# Swapping residues in an antibody against a YdhG-like protein

The target is a YdhG-like domain-containing protein from Micrococcales.

Target sequence, possibly a single domain: MGEVSDYIAGLEAPDRDVMERIRARAVSLVPDAVEGVSYGMPALRYRDSPLLSIMKAKAHIGLYPYSPPVIEAVASELEGYSWAKGTIRFTPEHPLPDSLVDRIILLRRDEIDEKKKR

Starting antibody Fv, numbered sequentially along each chain: VH: EVQLVESGGGLVQPGGSLRLSCAASGFTISDYIMNWVRQAPGKGLEWVGEIIGIGRTDTTHYAESVKGRFTISRDDSKNSLYLQMNSLKTEDTAVYYCARGRNWWRRILDDEGAEDPWGQGTTVTVSS VL: DIVMTQTPLSLSVTPGQPASISCKSSQSLLPFIGINALNWVLQKPGQSPQRLIYEASKRSSGVPDRFSGSGSGTDFTLKISRVEAEDVGVYYCMQVHKPPTFGQGTKLEIK

A model of the two together, with the target as the first chain:
């Protein structure tokens, strides 16, 4: 198992289940992604760049797409959620919709692919 | 509410050993970076080392001046941090503080109004 | 290691007058999410250190608004708009981007 899978497996329900769902969607959408570490966090990595991290803190789960532009691109869909330049906060009781999670992942993937053309 | 209390300081001869304790209350120490910082008489603050939990593992880092002689550990059941000091030298004479730190993702995700406490310190004197 | 350089190392201020302390780091303290990992810490005479400012510019709870922090990346400043007698002590900048390191300290005295 990889760094992301091991981290999530060590959490308790309902956090574990919600975070595992997001990890599974990311791997399905970006099959070339691998598990690793970025910025001291378990991270999915794609083409040698951080794609996504999901971290549990005391009050919230944080979703880290490693891209303020990606978060800005979905900001209109974040009503009801706390967010900042580098993170979107949510809870198991108020999860991010699957379609929003997918958009965030694919936008970050596309951003990495665009950067790789250089 | 959030507090750190050090104990275990005292007078010890060069080459001796001492174990410092830091009792935490109002928060769970395994959720944070915990630091030891010292201050020699009349001098500034000097970082000694840290213990960090990420996932299921703990990682320790030490200042070069203490590496190999000092060991940081944590007892989660007692919510306490420890500093084992071996092969003590006169230059280790200082007030030792424990201090809470936060990983940068916790600074973003958790209540940013939380205080990062320092303990009141415990004095270690290494003298013949 | 990240070296933190403070200036001045000593400051003598008439009550009611402003004070300013500079801190430079040998490396940027600004990670990818745009938060400067720089604290200002005050140690009053006979007391343990206490955090005044975090993230370069945010005041800790209970810190008077006459204290302000500014700067980004490698250059940071702590300002006290009107120094009071209770402000005496030694001020340290402290980076928390990597294992912490401290500036040399700035001793603030009244006179």
């Amino acid at each position: 198992m990889g760094e992301v899978s091991d981290y999530i497996a060590g959490l308790e329900a309902p956090d574990r289940d919600v975070m595992e769902r997001i990890r599974a969607r990311a791997v399905s959408l970006v099959p070339d992604a691998v598990e690793g570490v970025s910025y001291g966090m378990p991270a999915l990595r794609y083409r040698d760049s951080p794609l996504l991290s999901i971290m549990k803190a005391k009050a919230h789960i944080g979703l880290y797409p490693y891209s303020p532009p990606v978060i800005e691109a979905v900001a209109s869909e974040l009503e009801g959620y706390s967010w900042a330049k580098g993170t979107i906060r949510f809870t198991p009781e108020h999860p991010l919709p699957d379609s929003l999670v997918d958009r965030i992942i694919l936008l970050r993937r596309d951003e990495i692919d665009e950067k790789k053309k250089r | 509410e959030v507090q750190l209390v050090e104990s275990g300081g005292g007078l010890v001869q060069p080459g001796g050993s001492l174990r410092l304790s830091c009792a935490a209350s109002g928060f769970t120490i395994s959720d944070y970076i915990m630091n030891w910082v010292r201050q020699a008489p009349g001098k500034g603050l000097e970082w000694v080392g840290e213990i960090i939990g990420i996932g299921r593992t703990d990682t320790t880092h030490y200042a070069e001046s203490v590496k190999g002689r000092f060991t940081i550990s944590r007892d989660d059941s007692k919510n306490s941090l420890y500093l084992q000091m071996n092969s003590l030298k006169t230059e280790d004479t200082a007030v030792y503080y424990c201090a809470r730190g936060r990983n940068w993702w916790r600074r973003i995700l958790d209540d940013e109004g939380a205080e990062d406490p320092w303990g009141q310190g415990t004095t270690v004197t290494v003298s013949s | 290691d990240i070296v933190m350089t403070q200036t001045p190392l000593s400051l003598s201020v008439t009550p009611g007058q402003p004070a300013s302390i500079s801190c430079k780091s040998s490396q940027s303290l600004l990670p990818f999410i745009g938060i400067n990992a720089l604290n200002w810490v005050l140690q009053k005479p006979g007391q343990s250190p206490q955090r005044l400012i975090y993230e370069a510019s945010k005041r800790s709870s209970g810190v008077p608004d006459r204290f302000s922090g500014s700067g980004s990346g490698t250059d940071f400043t702590l300002k006290i708009s009107r120094v009071e007698a209770e402000d005496v002590g030694v001020y340290y900048c402290m980076q928390v981007h990597k294992p912490p390191t401290f500036g040399q300290g700035t001793k603030l005295e009244i006179k």

All structures and outcomes here come from computation, not experiment.

## Heavy W104Y and D110N

What do heavy W104Y and D110N do to predicted binding? Weaken it, so the starting design stays.

Heavy W104 originally rests against target Y39, and heavy D110 hydrogen-bonds to the backbone of target K58. The variant cannot be placed reliably, so the contacts do not reveal whether the smaller ring or the lost charge matters more.

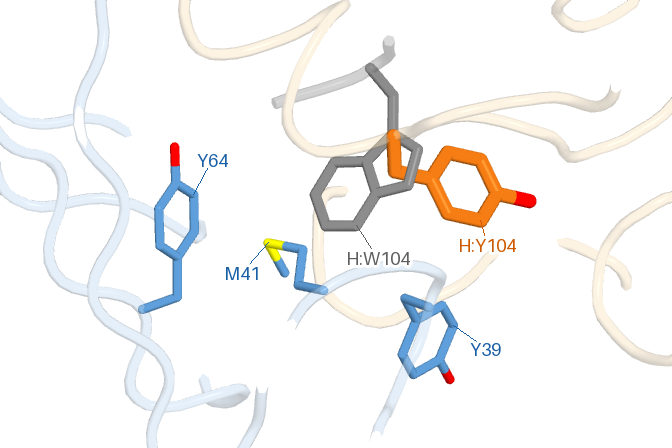
Heavy W104Y near target Y39, M41 and Y64, with the old side chain gray, the new one orange and target residues blue. Throughout, dashed lines are the polar contacts of just the one model drawn; the text counts only contacts that most of the models share.

## Heavy I54F

Is heavy I54F expected to strengthen, weaken or preserve binding? Strengthen it, by this estimate, and the swap is kept.

The isoleucine has no consistent contact, whereas phenylalanine meets target V37, G40, M41 and P42. Its larger, flat side chain probably reaches a nonpolar patch that isoleucine covers poorly.

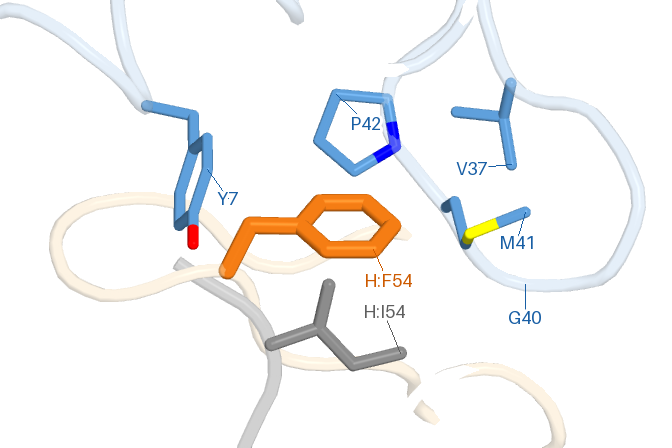
Heavy I54F beside target Y7, V37, G40, M41 and P42.

## Light P31R and F32Y

Which is predicted to bind more tightly, the light P31R and F32Y variant or the best design so far? The best design so far, by a wide margin.

Light P31 lies against target Y39, and light F32 against target Y66. The variant has no dependable placement. Added charge and polarity may suit this aromatic surface poorly, but neither swap is tested alone.

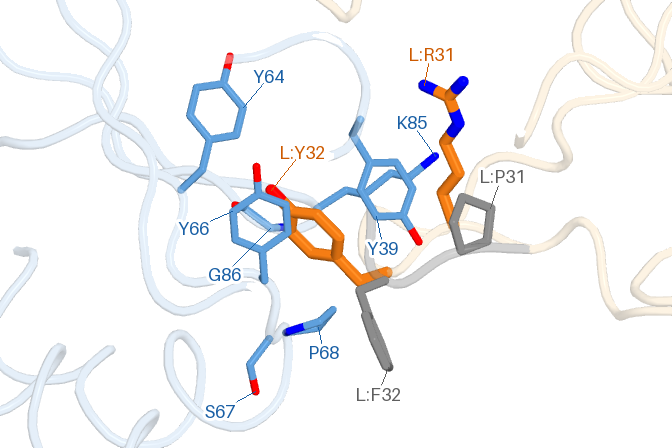
Light P31R and F32Y, overlaid on the earlier pose, near target Y39, Y64 and Y66.

## Heavy I33L and L109I

Do heavy I33L and L109I tighten or loosen the modelled complex? They loosen it, and both are dropped.

Heavy I33 only grazes target G40, while heavy L109 nestles among target M55, A57, G62, Y64 and R89. Isoleucine branches closer to the backbone than leucine and may fit that pocket badly, though the variant's position is too uncertain to tell.

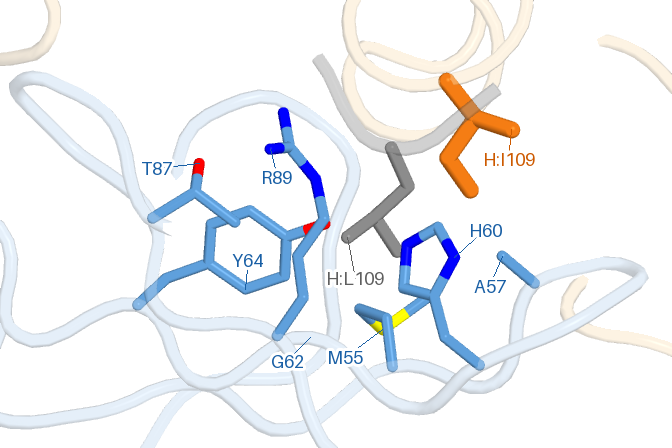
Heavy L109I among target M55, A57, G62, Y64 and R89.

## Heavy T57S and light P31L

True or false: heavy T57S with light P31L weakens predicted binding? False; it improves, and both swaps carry forward.

Heavy T57 brushes target D6, and serine makes no lasting contact in this model. Light residue 31 touches target Y39 before and after. Leucine may cover that ring better than proline, but the contacts do not clearly explain the gain.

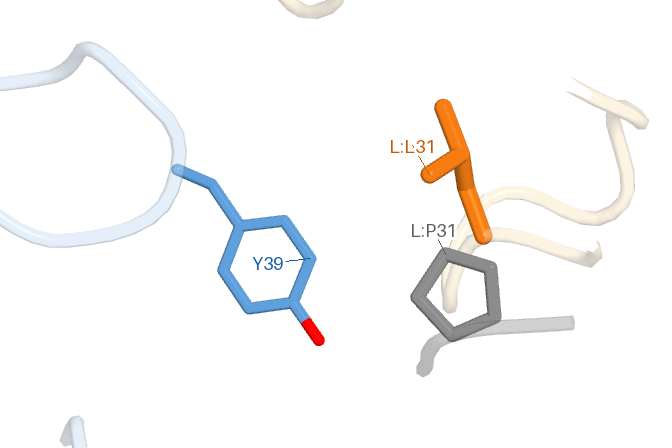
Light P31L beside target Y39.

## Heavy W105S and D110R

What's the verdict on heavy W105S and D110R? Unfavourable, with much weaker predicted binding, so neither stays.

Heavy W105 spreads across target M41, M55, K56, A57 and Y64, with a backbone hydrogen bond to Y64. Heavy D110 touches target A57 and bonds to the backbone of target K58. No trustworthy arrangement emerges for the variant. Serine removes a broad nonpolar surface, and arginine cannot accept hydrogen bonds as aspartate does, so either could be costly.

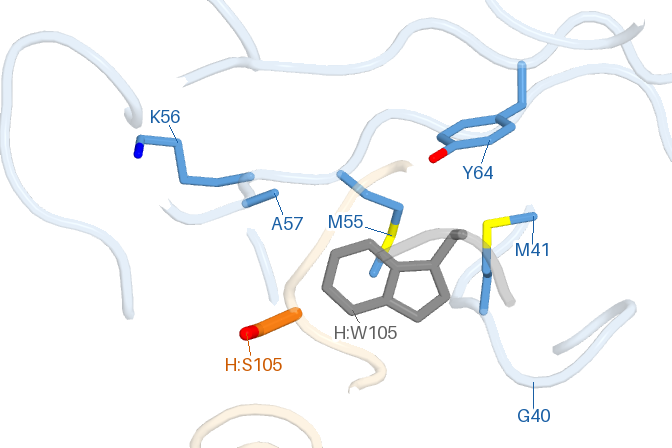
Heavy W105S, overlaid on the earlier pose, near target M41, M55 and Y64.

## Heavy N103D and A114Y, light H97Y

In brief, what follows from heavy N103D and A114Y with light H97Y? A large predicted improvement, and all three are kept.

Light H97 already touches target Y39, and tyrosine keeps that contact while adding a hydrogen bond. Neither heavy position engages the target steadily, before or after. Other contacts shift too: heavy W104 regains target Y39, while heavy F54 leaves target G40. The new bond is a plausible contributor, though the heavy swaps could help by shaping their loop.

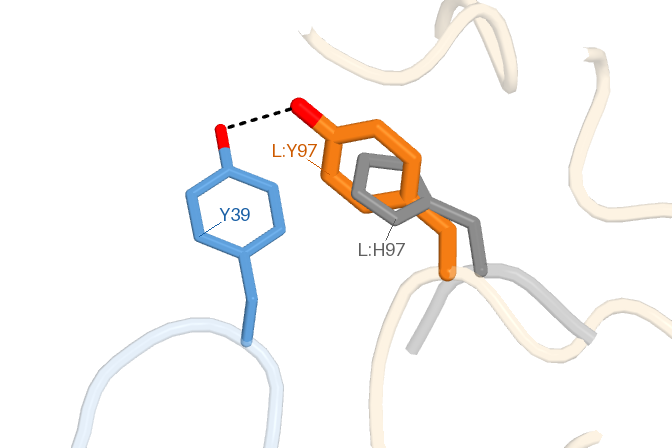
Light H97Y beside target Y39.

## Heavy R102G and I108V, light V96G

What is the best estimate for binding with heavy R102G and I108V plus light V96G? It is predicted to weaken sharply, so the set is discarded.

Heavy I108 touches target T87 and makes a backbone hydrogen bond to target R89; valine here does neither. Heavy residue 102 stays marginal, and light residue 96 has no regular contact. Heavy W105 and L109 also lose backbone bonds to target Y64 and H60, respectively, suggesting that the flexible glycines may unsettle heavy CDR3, the main binding loop.

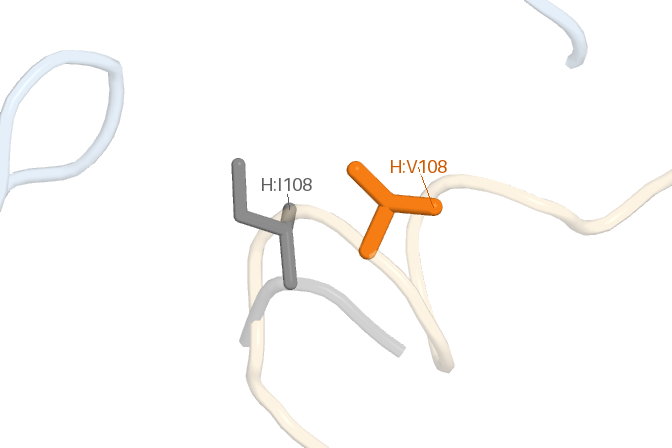
Heavy I108V, with the old binder overlaid on the new pose and no target residue close enough to draw.

## Heavy F54I

Which should bind more tightly in the model, the heavy F54I variant or the best design so far? The best design so far, by a long way.

Phenylalanine contacts target E3, Y7, V37 and P42, of which isoleucine retains only Y7 and P42. This lone swap reverses the second step and supports the idea that the patch needs the ring's breadth.

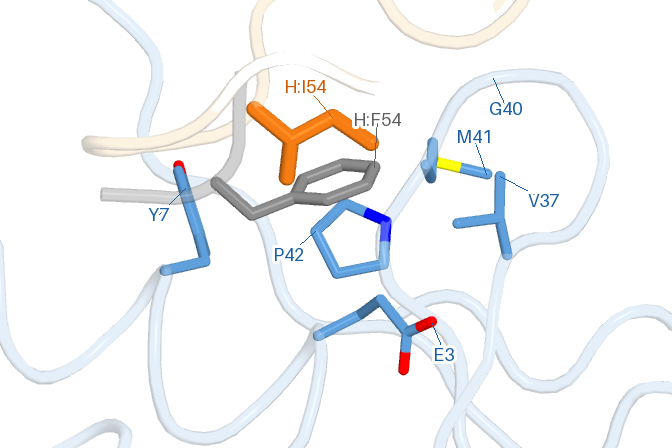
Heavy F54I near target E3, Y7, V37 and P42.

## Heavy W104V and light Y97F

Does the computed complex tighten or loosen with heavy W104V and light Y97F? It loosens greatly, and neither swap survives.

Both original residues lean on target Y39, and light Y97 also hydrogen-bonds to it. The variant's placement is unresolved. Valine lacks the large ring and phenylalanine lacks the hydroxyl, so either may erode the hold on that target tyrosine.

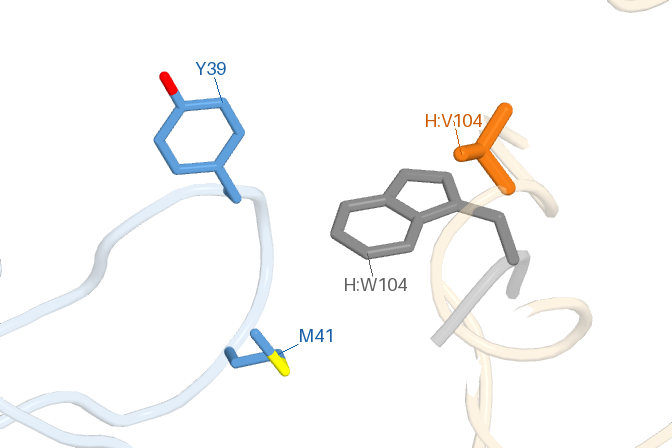
Heavy W104V near target Y39 and M41.

## Heavy S57T, R102Q and G113D

True or false: with heavy S57T, R102Q and G113D, the antibody is expected to bind less well? True, far less well, so all three are rejected.

By now heavy S57 hydrogen-bonds to target D6, which threonine merely skims. Heavy Q102 loses arginine's faint contacts with target Y39 and G40, and heavy residue 113 has no stable contact either way. Heavy L109 also loses contact with target H60, I61 and G62, so a disturbed loop may share the blame.

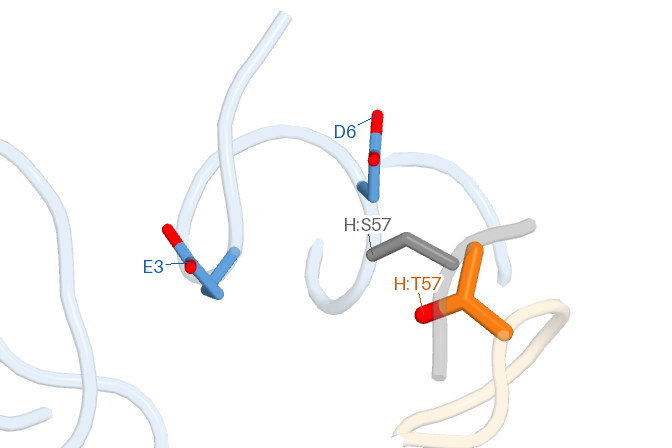
Heavy S57T near target E3 and D6.

## Heavy T59L, W105I and L109S

What's the verdict on heavy T59L, W105I and L109S? Strongly unfavourable for predicted binding; the best design so far stands.

Heavy I105 keeps target M41 but loses M55 and Y64. Heavy S109 hydrogen-bonds to target Y64 yet gives up leucine's nonpolar contacts, and heavy L59 meets target V37 more faintly than threonine does. The antibody shifts on the target. New polar contact apparently cannot repay the lost packing.

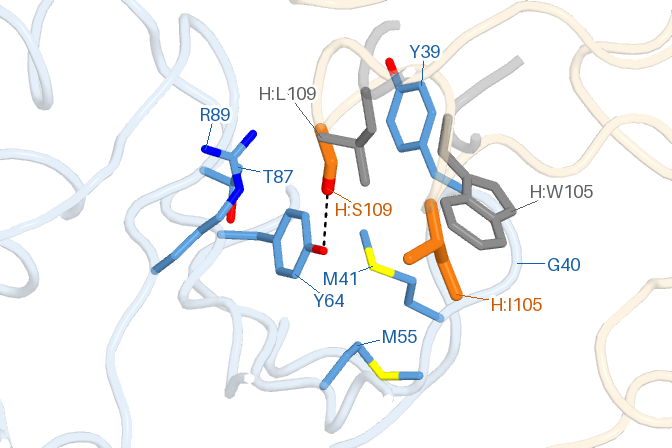
Heavy W105I and L109S near target M41, M55, Y64 and R89, with the old binder overlaid on the new pose.

## Heavy I29V, I108V and D116A

What is the predicted effect of heavy I29V, I108V and D116A on binding? Improvement, and all three carry forward.

Heavy V108 loses target T87 but keeps the backbone bond to target R89, while heavy L109 loses its backbone bond to target H60. Heavy positions 29 and 116 make no persistent contact in either form. These contacts do not explain the gain, but valine is evidently tolerated at heavy 108 in this setting, despite the eighth step.

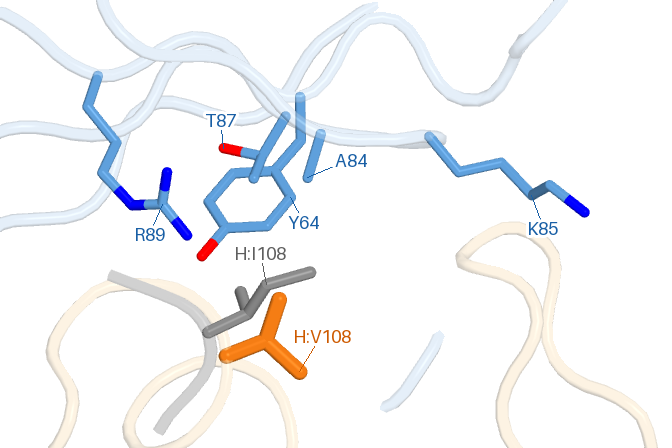
Heavy I108V near target Y64, T87 and R89.

## Heavy R102F and L109I, light Y97K

Would heavy R102F and L109I with light Y97K strengthen, weaken or preserve binding? Weaken it greatly, by this prediction, so none is adopted.

Light K97 loses tyrosine's contact and hydrogen bond with target Y39. Heavy I109 moves from leucine's pocket toward target M41 and M55, while heavy W105 loses target Y64. Heavy F102 gives up only a glancing contact with target G40. Several of these losses could contribute.

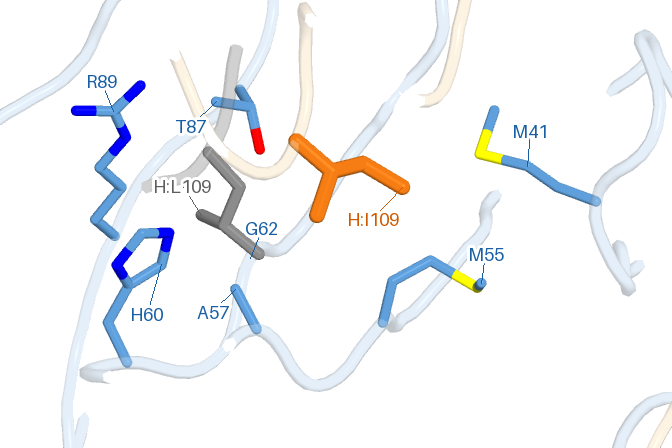
Heavy L109I near target M41, M55, H60 and R89.

## The resulting design

The overall best comes from the thirteenth step and is predicted to bind far better than the start, with a confidently modelled interface. It carries heavy I29V, I54F, T57S, N103D, I108V, A114Y and D116A, plus light P31L and H97Y.

Final sequence: VH: EVQLVESGGGLVQPGGSLRLSCAASGFTVSDYIMNWVRQAPGKGLEWVGEIIGFGRSDTTHYAESVKGRFTISRDDSKNSLYLQMNSLKTEDTAVYYCARGRDWWRRVLDDEGYEAPWGQGTTVTVSS VL: DIVMTQTPLSLSVTPGQPASISCKSSQSLLLFIGINALNWVLQKPGQSPQRLIYEASKRSSGVPDRFSGSGSGTDFTLKISRVEAEDVGVYYCMQVYKPPTFGQGTKLEIK

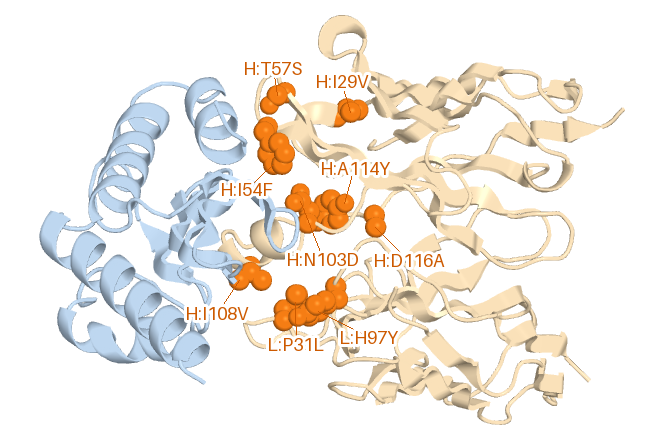
The final complex, with the target pale blue, the binder pale orange and side chains that differ from the start as orange spheres.

## What this target wants

The predictions favour an aromatic ring at heavy 54, over target Y7, V37 and P42. This is the only preference tested in isolation.

Around target Y39, they favour aromatic and nonpolar side chains: heavy W104, light L31 and F32, and light Y97 with its hydrogen-bonding hydroxyl. They also favour bulky heavy W105 against target M41, M55 and Y64, and leucine at heavy 109 beside target A57, G62 and R89.

Small polar side chains complete the modelled interface, with heavy S57 bonding to target D6 and heavy D110 to the target backbone from K58 to H60. Heavy 108 can make its backbone bond to target R89 as either isoleucine or valine.

The predictions disfavour combinations that shrink either tryptophan, replace heavy L109, R102 or D110, or put positive charge at light 31 or 97 beside target Y39.